# Binding the helical surface of a Chryseobacterium DUF4129 protein

A tyrosine projects from a helix of the DUF4129 domain-containing protein from Chryseobacterium, offering both a ring to pack against and a hydroxyl for hydrogen bonding. This protein is our target, and we approach it with an 89-residue minibinder.

Target sequence: MKFEKSGDFRSAVRYQFLFVLKKLSDKKLITWNPEKTNKDYVAELQTSHLKNAFYDLSYIFDYVWYGEFTIDEESYIKFKNQYQSFKA

Starting binder: QPKSSLQFFEPEDDEVFKEIVSAADELKKLQRSGASPEEIEKALAKIKKLLAKIKDPKIRENVGENVFKEYKNEPKEQKEFARDFLELQ

Predicted complex (target, then binder):
């Protein structure tokens, strides 16, 4: 992923979150729409397991995108591990 | 109701942060639906009021800057997000 190699970890987290959305959409667990927000997707997920797991990933994205201005590599690796452990 | 195992800010500021994110989502929906300038201004005022509740001034500054940057970039951000989603392998 080019953002990891360039050290743009904020954008790298965004791509990790997009991969989660794509996986959920491909499995028809959500209906993806560019006009929806993360709150919409939480409401569409049917099981508490998926809701809780996605809520945490969405909160990481919200924190990285709204709550911080820069993300170091150590923090990114921890976030990436959480995104990549997600099982739909 | 979803349960989170994560908390990045002190409890009071973390709770307000989540309210701000929810309000920012509402603002995005208004922008994408072509809401009136009055509705947009009301949604922005709600976010500004919530920002004032953040106790840590650094968190308040960062969150405010990021939320308003996203607001100003919304048409571009929507297009980029959709393009990136559709191009994923």
């Amino acid at each position: 992923m080019k953002f990891e190699k360039s050290g743009d970890f904020r954008s790298a987290v965004r791509y990790q979150f997009l991969f989660v959305l794509k996986k959920l959409s491909d499995k028809k667990l959500i209906t993806w729409n560019p006009e929806k927000t993360n709150k919409d997707y939480v409401a569409e997920l049917q099981t508490s397991h998926l809701k809780n797991a996605f809520y945490d990933l969405s909160y990481i994205f919200d924190y990285v995108w709204y709550g911080e201005f820069t993300i170091d590599e150590e923090s990114y690796i921890k976030f990436k591990n959480q995104y990549q452990s997600f099982k739909a | 109701q979803p349960k989170s195992s994560l908390q990045f800010f002190e409890p009071e500021d973390d709770e307000v942060f989540k309210e701000i994110v929810s309000a920012a989502d509402e603002l995005k929906k208004l922008q994408r639906s072509g809401a009136s300038p009055e509705e947009i201004e009301k949604a922005l005022a709600k976010i500004k009021k919530l920002l004032a509740k953040i106790k840590d001034p650094k968190i308040r500054e960062n969150v405010g800057e990021n939320v308003f940057k996203e607001y100003k970039n919304e048409p571009k951000e929507q297009k980029e997000f959709a393009r990136d989603f559709l191009e994923l392998q």

The tyrosine is target Tyr59, which meets the binder's N-terminal loop and helix 1. Every structure and binding outcome here is computed rather than measured. Each mutant is made from, and compared with, the working design, meaning the best binder so far.

## The N-terminal loop and helices 1 and 4

We begin with p.Ser4Thr and p.Phe8Trp together, and predicted binding is much weaker than that of the starting design. In the binder's loop, Ser4 touches target Tyr55 and hydrogen-bonds to target Asp56, whereas threonine rests on target Tyr59. Binder Phe8 lies among target Tyr59, Ile60, Tyr63 and Phe79; tryptophan loses Ile60 and a backbone hydrogen bond to Tyr59. Binder Ser5 also releases target Asp56. Added bulk may unseat the loop, though neither edit can be blamed alone. Both are dropped.

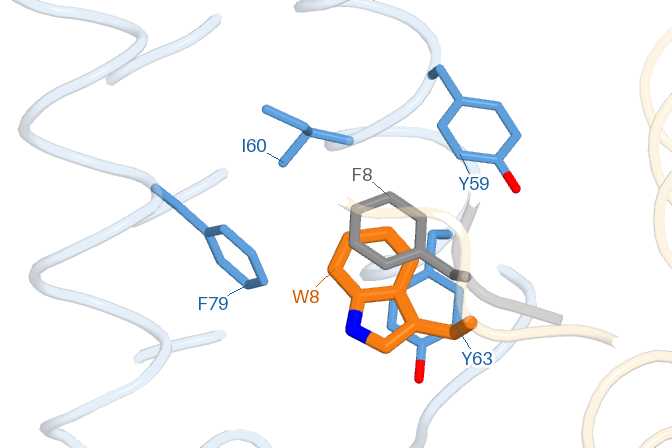
The p.Phe8Trp edit, with the old side chain gray, the new one orange, and target Tyr59, Ile60, Tyr63 and Phe79 blue. Only one of the repeated predictions is pictured each time, with dashes for its possible hydrogen bonds; the description keeps to bonds found in a majority of the models.

Under p.Ala82Arg, the interface is expected to become neither stronger nor weaker. Binder Ala82, in helix 4, touches target Trp32. Arginine keeps that contact and reaches target Pro34, while binder Arg32 loses a hydrogen bond to the backbone of target Lys36. These changes may offset each other, and alanine stays.

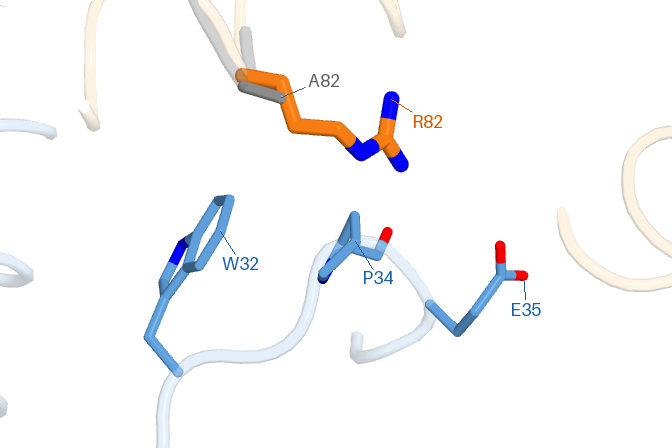
The p.Ala82Arg edit beside target Trp32, Pro34 and Glu35.

The p.Phe17Ile mutant is predicted to bind much worse. From helix 1, binder Phe17 nestles against target Tyr59, Asp62, Tyr63, Tyr66 and Gly67, but isoleucine makes no lasting contact. A shorter, branched side chain probably cannot span this tyrosine-lined surface, so we keep the ring.

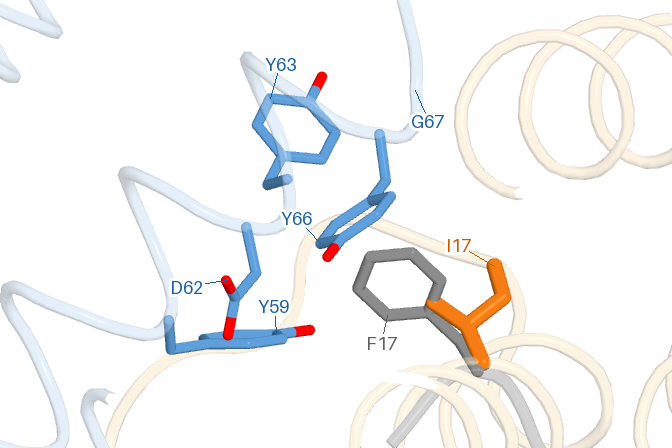
The p.Phe17Ile edit with target Tyr59, Asp62, Tyr63 and Tyr66.

In the p.Gln78Tyr mutant, modelled recognition of the target is about unchanged. Binder Gln78, in helix 4, only grazes target Pro34 and Glu35; tyrosine leans on the first and hydrogen-bonds to the second. However, binder Phe81 loses target Leu21 and binder Ala82 loses target Trp32. This looks like an even exchange, and glutamine stays.

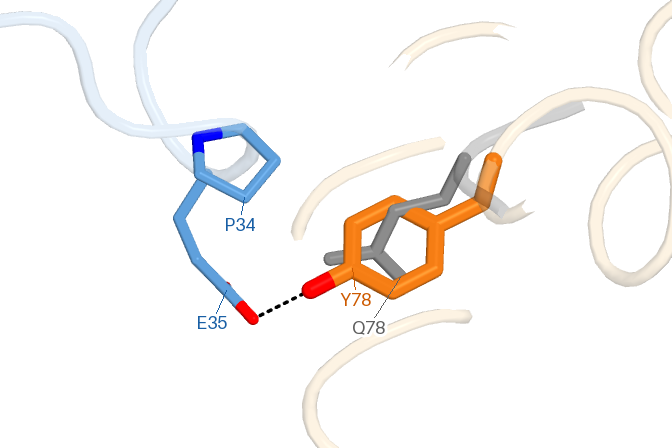
The p.Gln78Tyr edit near target Pro34 and Glu35.

Next comes p.Phe8Arg, whose predicted binding is far weaker than that of the working design. Of the phenylalanine's target partners, arginine retains only Tyr63, and binder Lys3 and Ser4 lose their hydrogen bonds to the target. A charged group presumably suits the hydrophobic patch around target Ile60 and Phe79 poorly. We discard it.

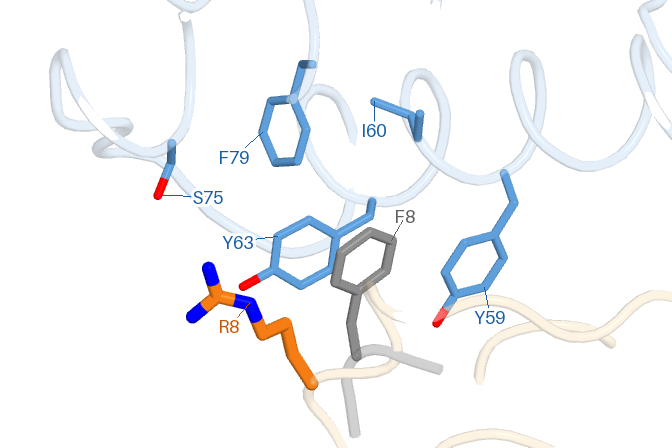
The p.Phe8Arg edit with target Tyr59, Ile60, Tyr63 and Phe79.

## Helix 4 and the C-terminal tail

With p.Glu80Arg, the computed interface becomes stronger. Binder Glu80 hardly reaches target Arg14, and its replacement puts a positive charge near that positive residue. Binder Leu88 also loses contact with target Tyr15. These contacts do not explain the gain, but Arg80 enters the working design.

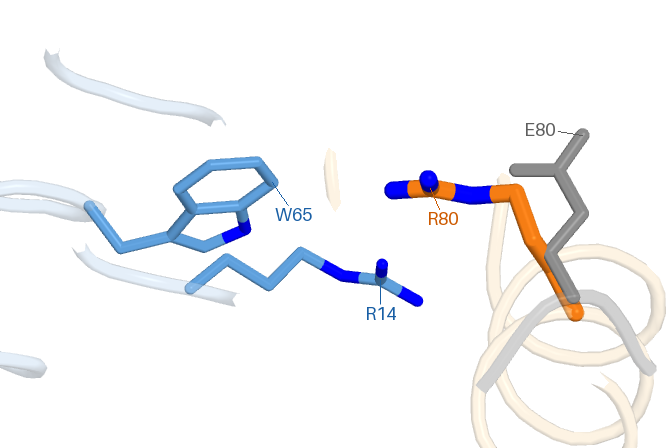
The p.Glu80Arg edit near target Arg14 and Trp65.

The p.Leu88Trp mutant is expected to bind worse. In the binder's tail, Leu88 sits against target Leu18, Phe19 and Lys22. Tryptophan keeps these, adding target Tyr15 and a backbone hydrogen bond to Lys22. The large ring may carry a cost that contacts do not reveal, and we retain leucine.

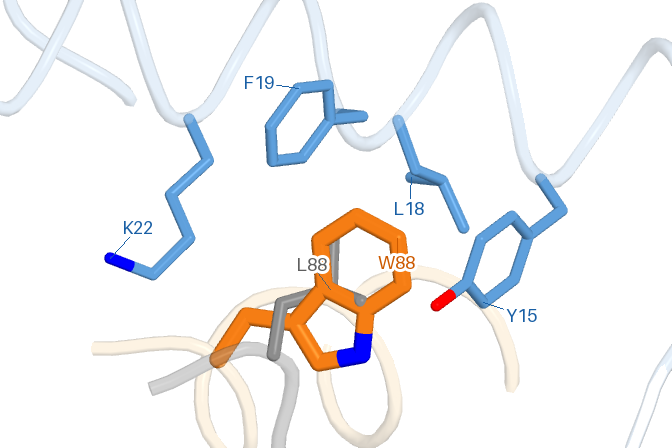
The p.Leu88Trp edit against target Tyr15, Leu18, Phe19 and Lys22.

## Around target Ile60, Phe61 and Tyr66

In the mutant combining p.Leu6Phe and p.Ala24Lys, predicted recognition is better. At binder loop position 6, phenylalanine keeps leucine's contacts with target Asp56, Tyr59 and Ile60 and extends to Gln82. In helix 1, where binder Ala24 has no stable partner, lysine lies against target Tyr66 and hydrogen-bonds to it, while binder Lys28 loses its own bond there. Either edit could supply the gain, and both are carried forward.

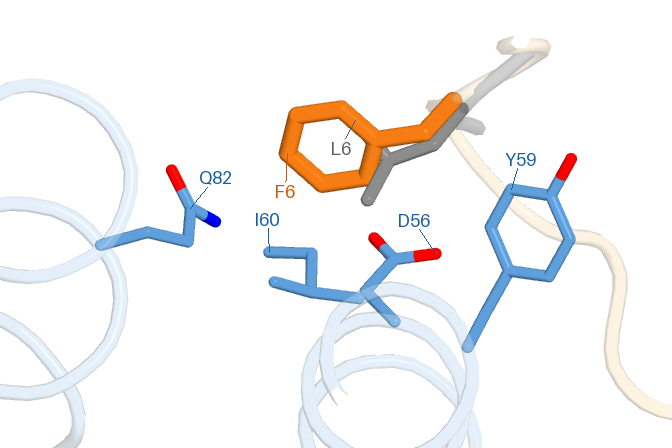
The p.Leu6Phe edit with target Asp56, Tyr59, Ile60 and Gln82.

For p.Phe81Trp, computed binding is stronger than that of the working design. Binder Phe81, in helix 4, touches target Leu18, Trp32 and Pro34. Tryptophan keeps Leu18 but trades the loop residues for target Arg14, Phe17 and Phe61. The broader indole plausibly fills the space between target helices more fully. Trp81 joins the working design.

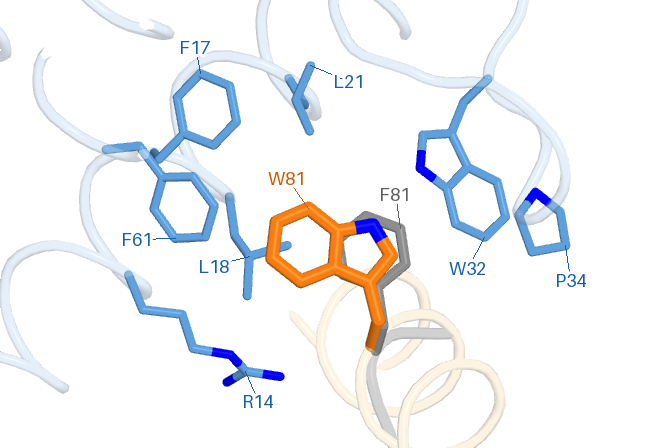
The p.Phe81Trp edit among target Arg14, Phe17, Leu18, Trp32, Pro34 and Phe61.

## Target Tyr63 and the Phe69 loop

Under p.Phe9Leu and p.Asn66Gly, the interface is predicted to weaken sharply. Binder Phe9, in the loop, rests on target Tyr63, which leucine merely brushes. Binder Asn66, in helix 3, hydrogen-bonds to the backbone of target Trp65, Tyr66 and Glu68. Glycine loses those bonds and may also loosen the helix. The edits' effects cannot be separated, and neither is kept.

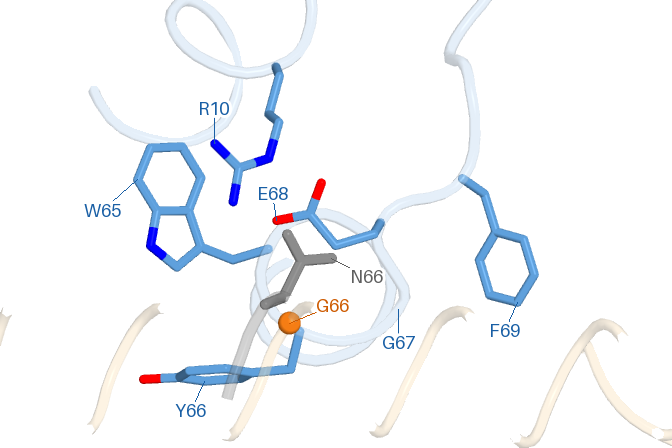
The p.Asn66Gly edit beside target Trp65, Tyr66, Glu68 and Phe69.

The mutant carrying p.Pro2Val and p.Asn62Lys is predicted to bind far worse. Beforehand, binder Pro2 touches target Val42, Asn52 and Tyr55, and binder Asn62, in helix 3, touches target Phe69. The mutant cannot be placed reliably on the target, so there are no new contacts to interpret. We drop both edits.

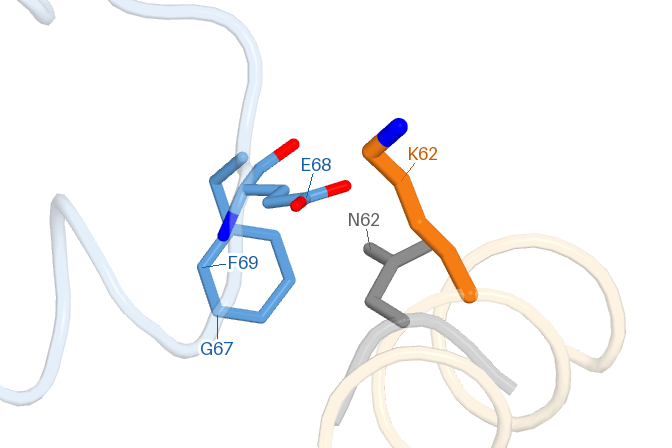
The p.Asn62Lys edit near target Gly67, Glu68 and Phe69.

With p.Phe17Met and p.Leu86Gln, modelled recognition is much poorer. Methionine fails to hold the target tyrosines that binder Phe17 engages, and glutamine in helix 4 gives up leucine's contact with target Trp32. The earlier isoleucine result suggests that losing the ring matters, although the polar glutamine may contribute. Neither edit is adopted.

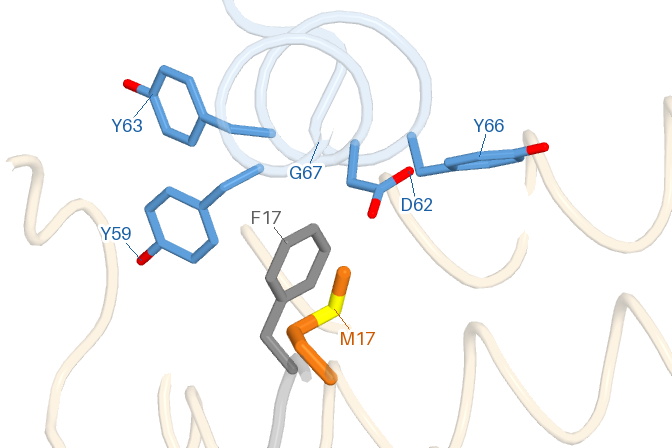
The p.Phe17Met edit with target Tyr59, Asp62, Tyr63 and Tyr66.

## Charged target residues Arg14 and Asp62

Turning to p.Asp84Lys, we find weaker predicted binding than in the working design. Binder Asp84, in helix 4, forms a salt bridge with target Arg14. Lysine instead lies against target Phe3 and Tyr15, and binder Trp81 loses target Phe17. The new packing apparently cannot replace the charge pair, so aspartate stays.

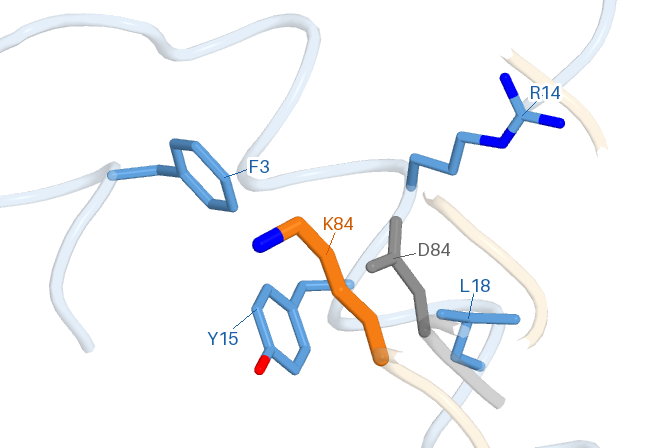
The p.Asp84Lys edit among target Phe3, Arg14, Tyr15 and Leu18.

Under p.Val21His, the modelled interface becomes weaker. Binder Val21, in helix 1, touches target Asp62. Histidine hydrogen-bonds to target Ser58 and Asp62 and reaches Tyr55 and Tyr59, but the binder shifts, and its loop loses contacts with target Tyr55 and Asp56. Making room for the ring seems to cost more than it returns, and we keep valine.

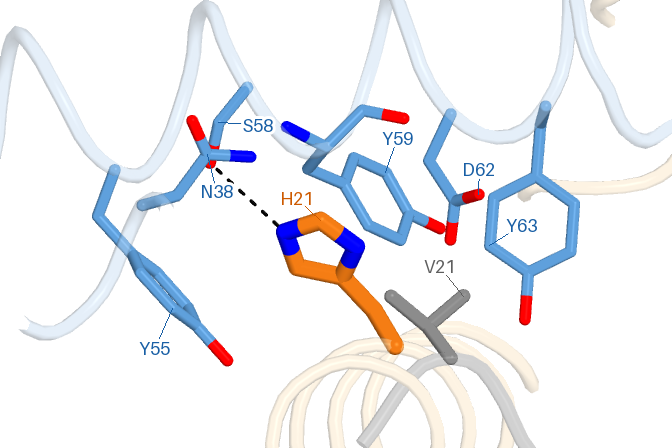
The p.Val21His edit with target Tyr55, Ser58, Tyr59 and Asp62.

## Around target Trp32 and Tyr55

The mutant with p.Arg80Glu and p.Trp81Tyr is expected to bind about as well as the working design. Restoring glutamate removes the like-charge pairing with target Arg14. Tyrosine keeps target Leu18 but leaves the indole's other partners for target Trp32 and Pro34, hydrogen-bonding to Trp32. That bond might compensate for giving up two earlier gains, but tyrosine is not tested alone. Arg80 and Trp81 remain in the binder.

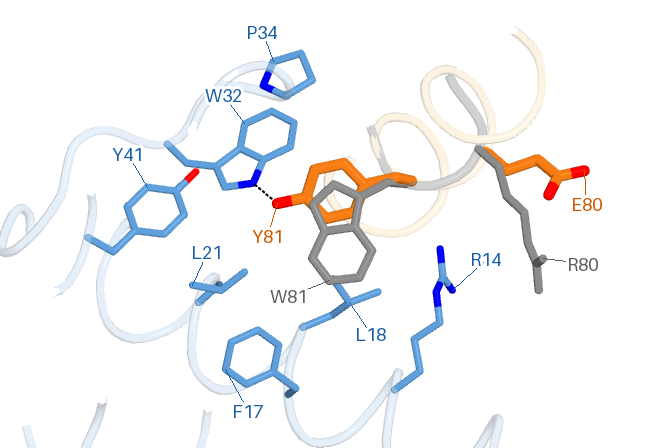
The p.Trp81Tyr and p.Arg80Glu edits with target Arg14, Phe17, Leu18, Trp32 and Pro34.

In the p.Ala82Ile mutant, predicted recognition is far poorer. Alanine touches target Trp32, whereas isoleucine yields no trustworthy arrangement of the complex. Size alone is an unlikely cause, since arginine is tolerated here in the starting design. Branching next to the backbone may crowd the site or strain helix 4, and alanine stays.

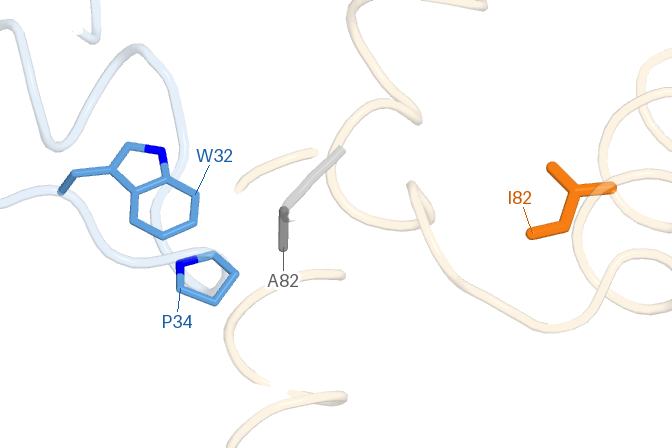
The p.Ala82Ile mutant laid onto the earlier design's pose, beside target Trp32 and Pro34.

For p.Pro2Gly, computed binding is on par with that of the working design. Glycine exchanges proline's packing against target Val42, Asn52 and Tyr55 for a backbone hydrogen bond to Tyr55. The proline ring therefore seems dispensable in this loop, but the edit offers no advantage and is not kept.

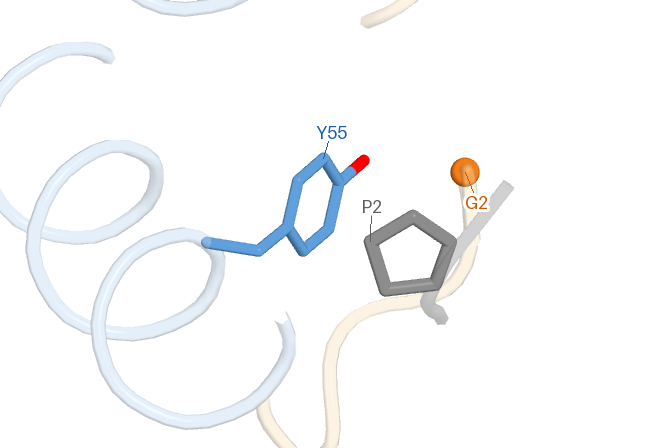
The p.Pro2Gly edit near target Tyr55, with the old binder laid onto the new pose.

## The whole interface

The best design carries p.Leu6Phe, p.Ala24Lys, p.Glu80Arg and p.Phe81Trp. It is predicted to bind far better than the starting binder, with a confidently modelled interface.

Final binder: QPKSSFQFFEPEDDEVFKEIVSAKDELKKLQRSGASPEEIEKALAKIKKLLAKIKDPKIRENVGENVFKEYKNEPKEQKRWARDFLELQ

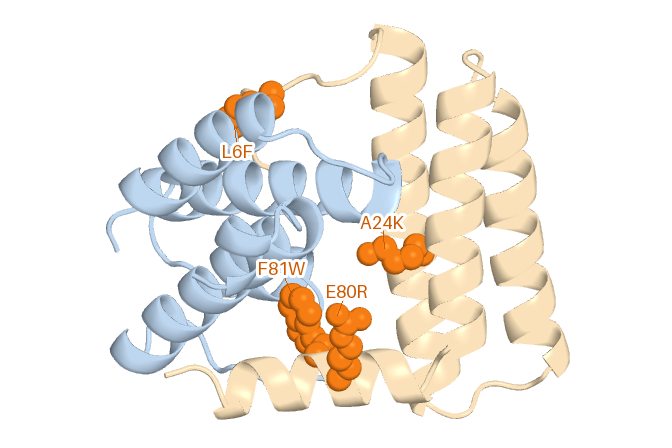
The final complex, with the target pale blue, the binder pale orange, and side chains that differ from the start as orange spheres.

The predictions favor phenylalanine at binder positions 8 and 17, against target Tyr59 and Tyr63, with compact Val21 nearby. Binder Phe6 and Lys24 are favored as a pair, while the case for binder Phe9 and the hydrogen-bonding Asn66 rests on their joint replacement. From helix 4 onward, the favored binder residues are an aromatic at 81, with tryptophan preferred to phenylalanine, aspartate at 84 opposite target Arg14, and leucine at 88. Binder Arg80 helps for reasons that remain unclear.

The same predictions argue against losing the ring at binder position 17, placing a positive charge at 8 or 84, and branching near the backbone at 82. They also disfavor histidine at 21 and tryptophan at 88, where a larger side chain touches more of the target yet lowers predicted binding.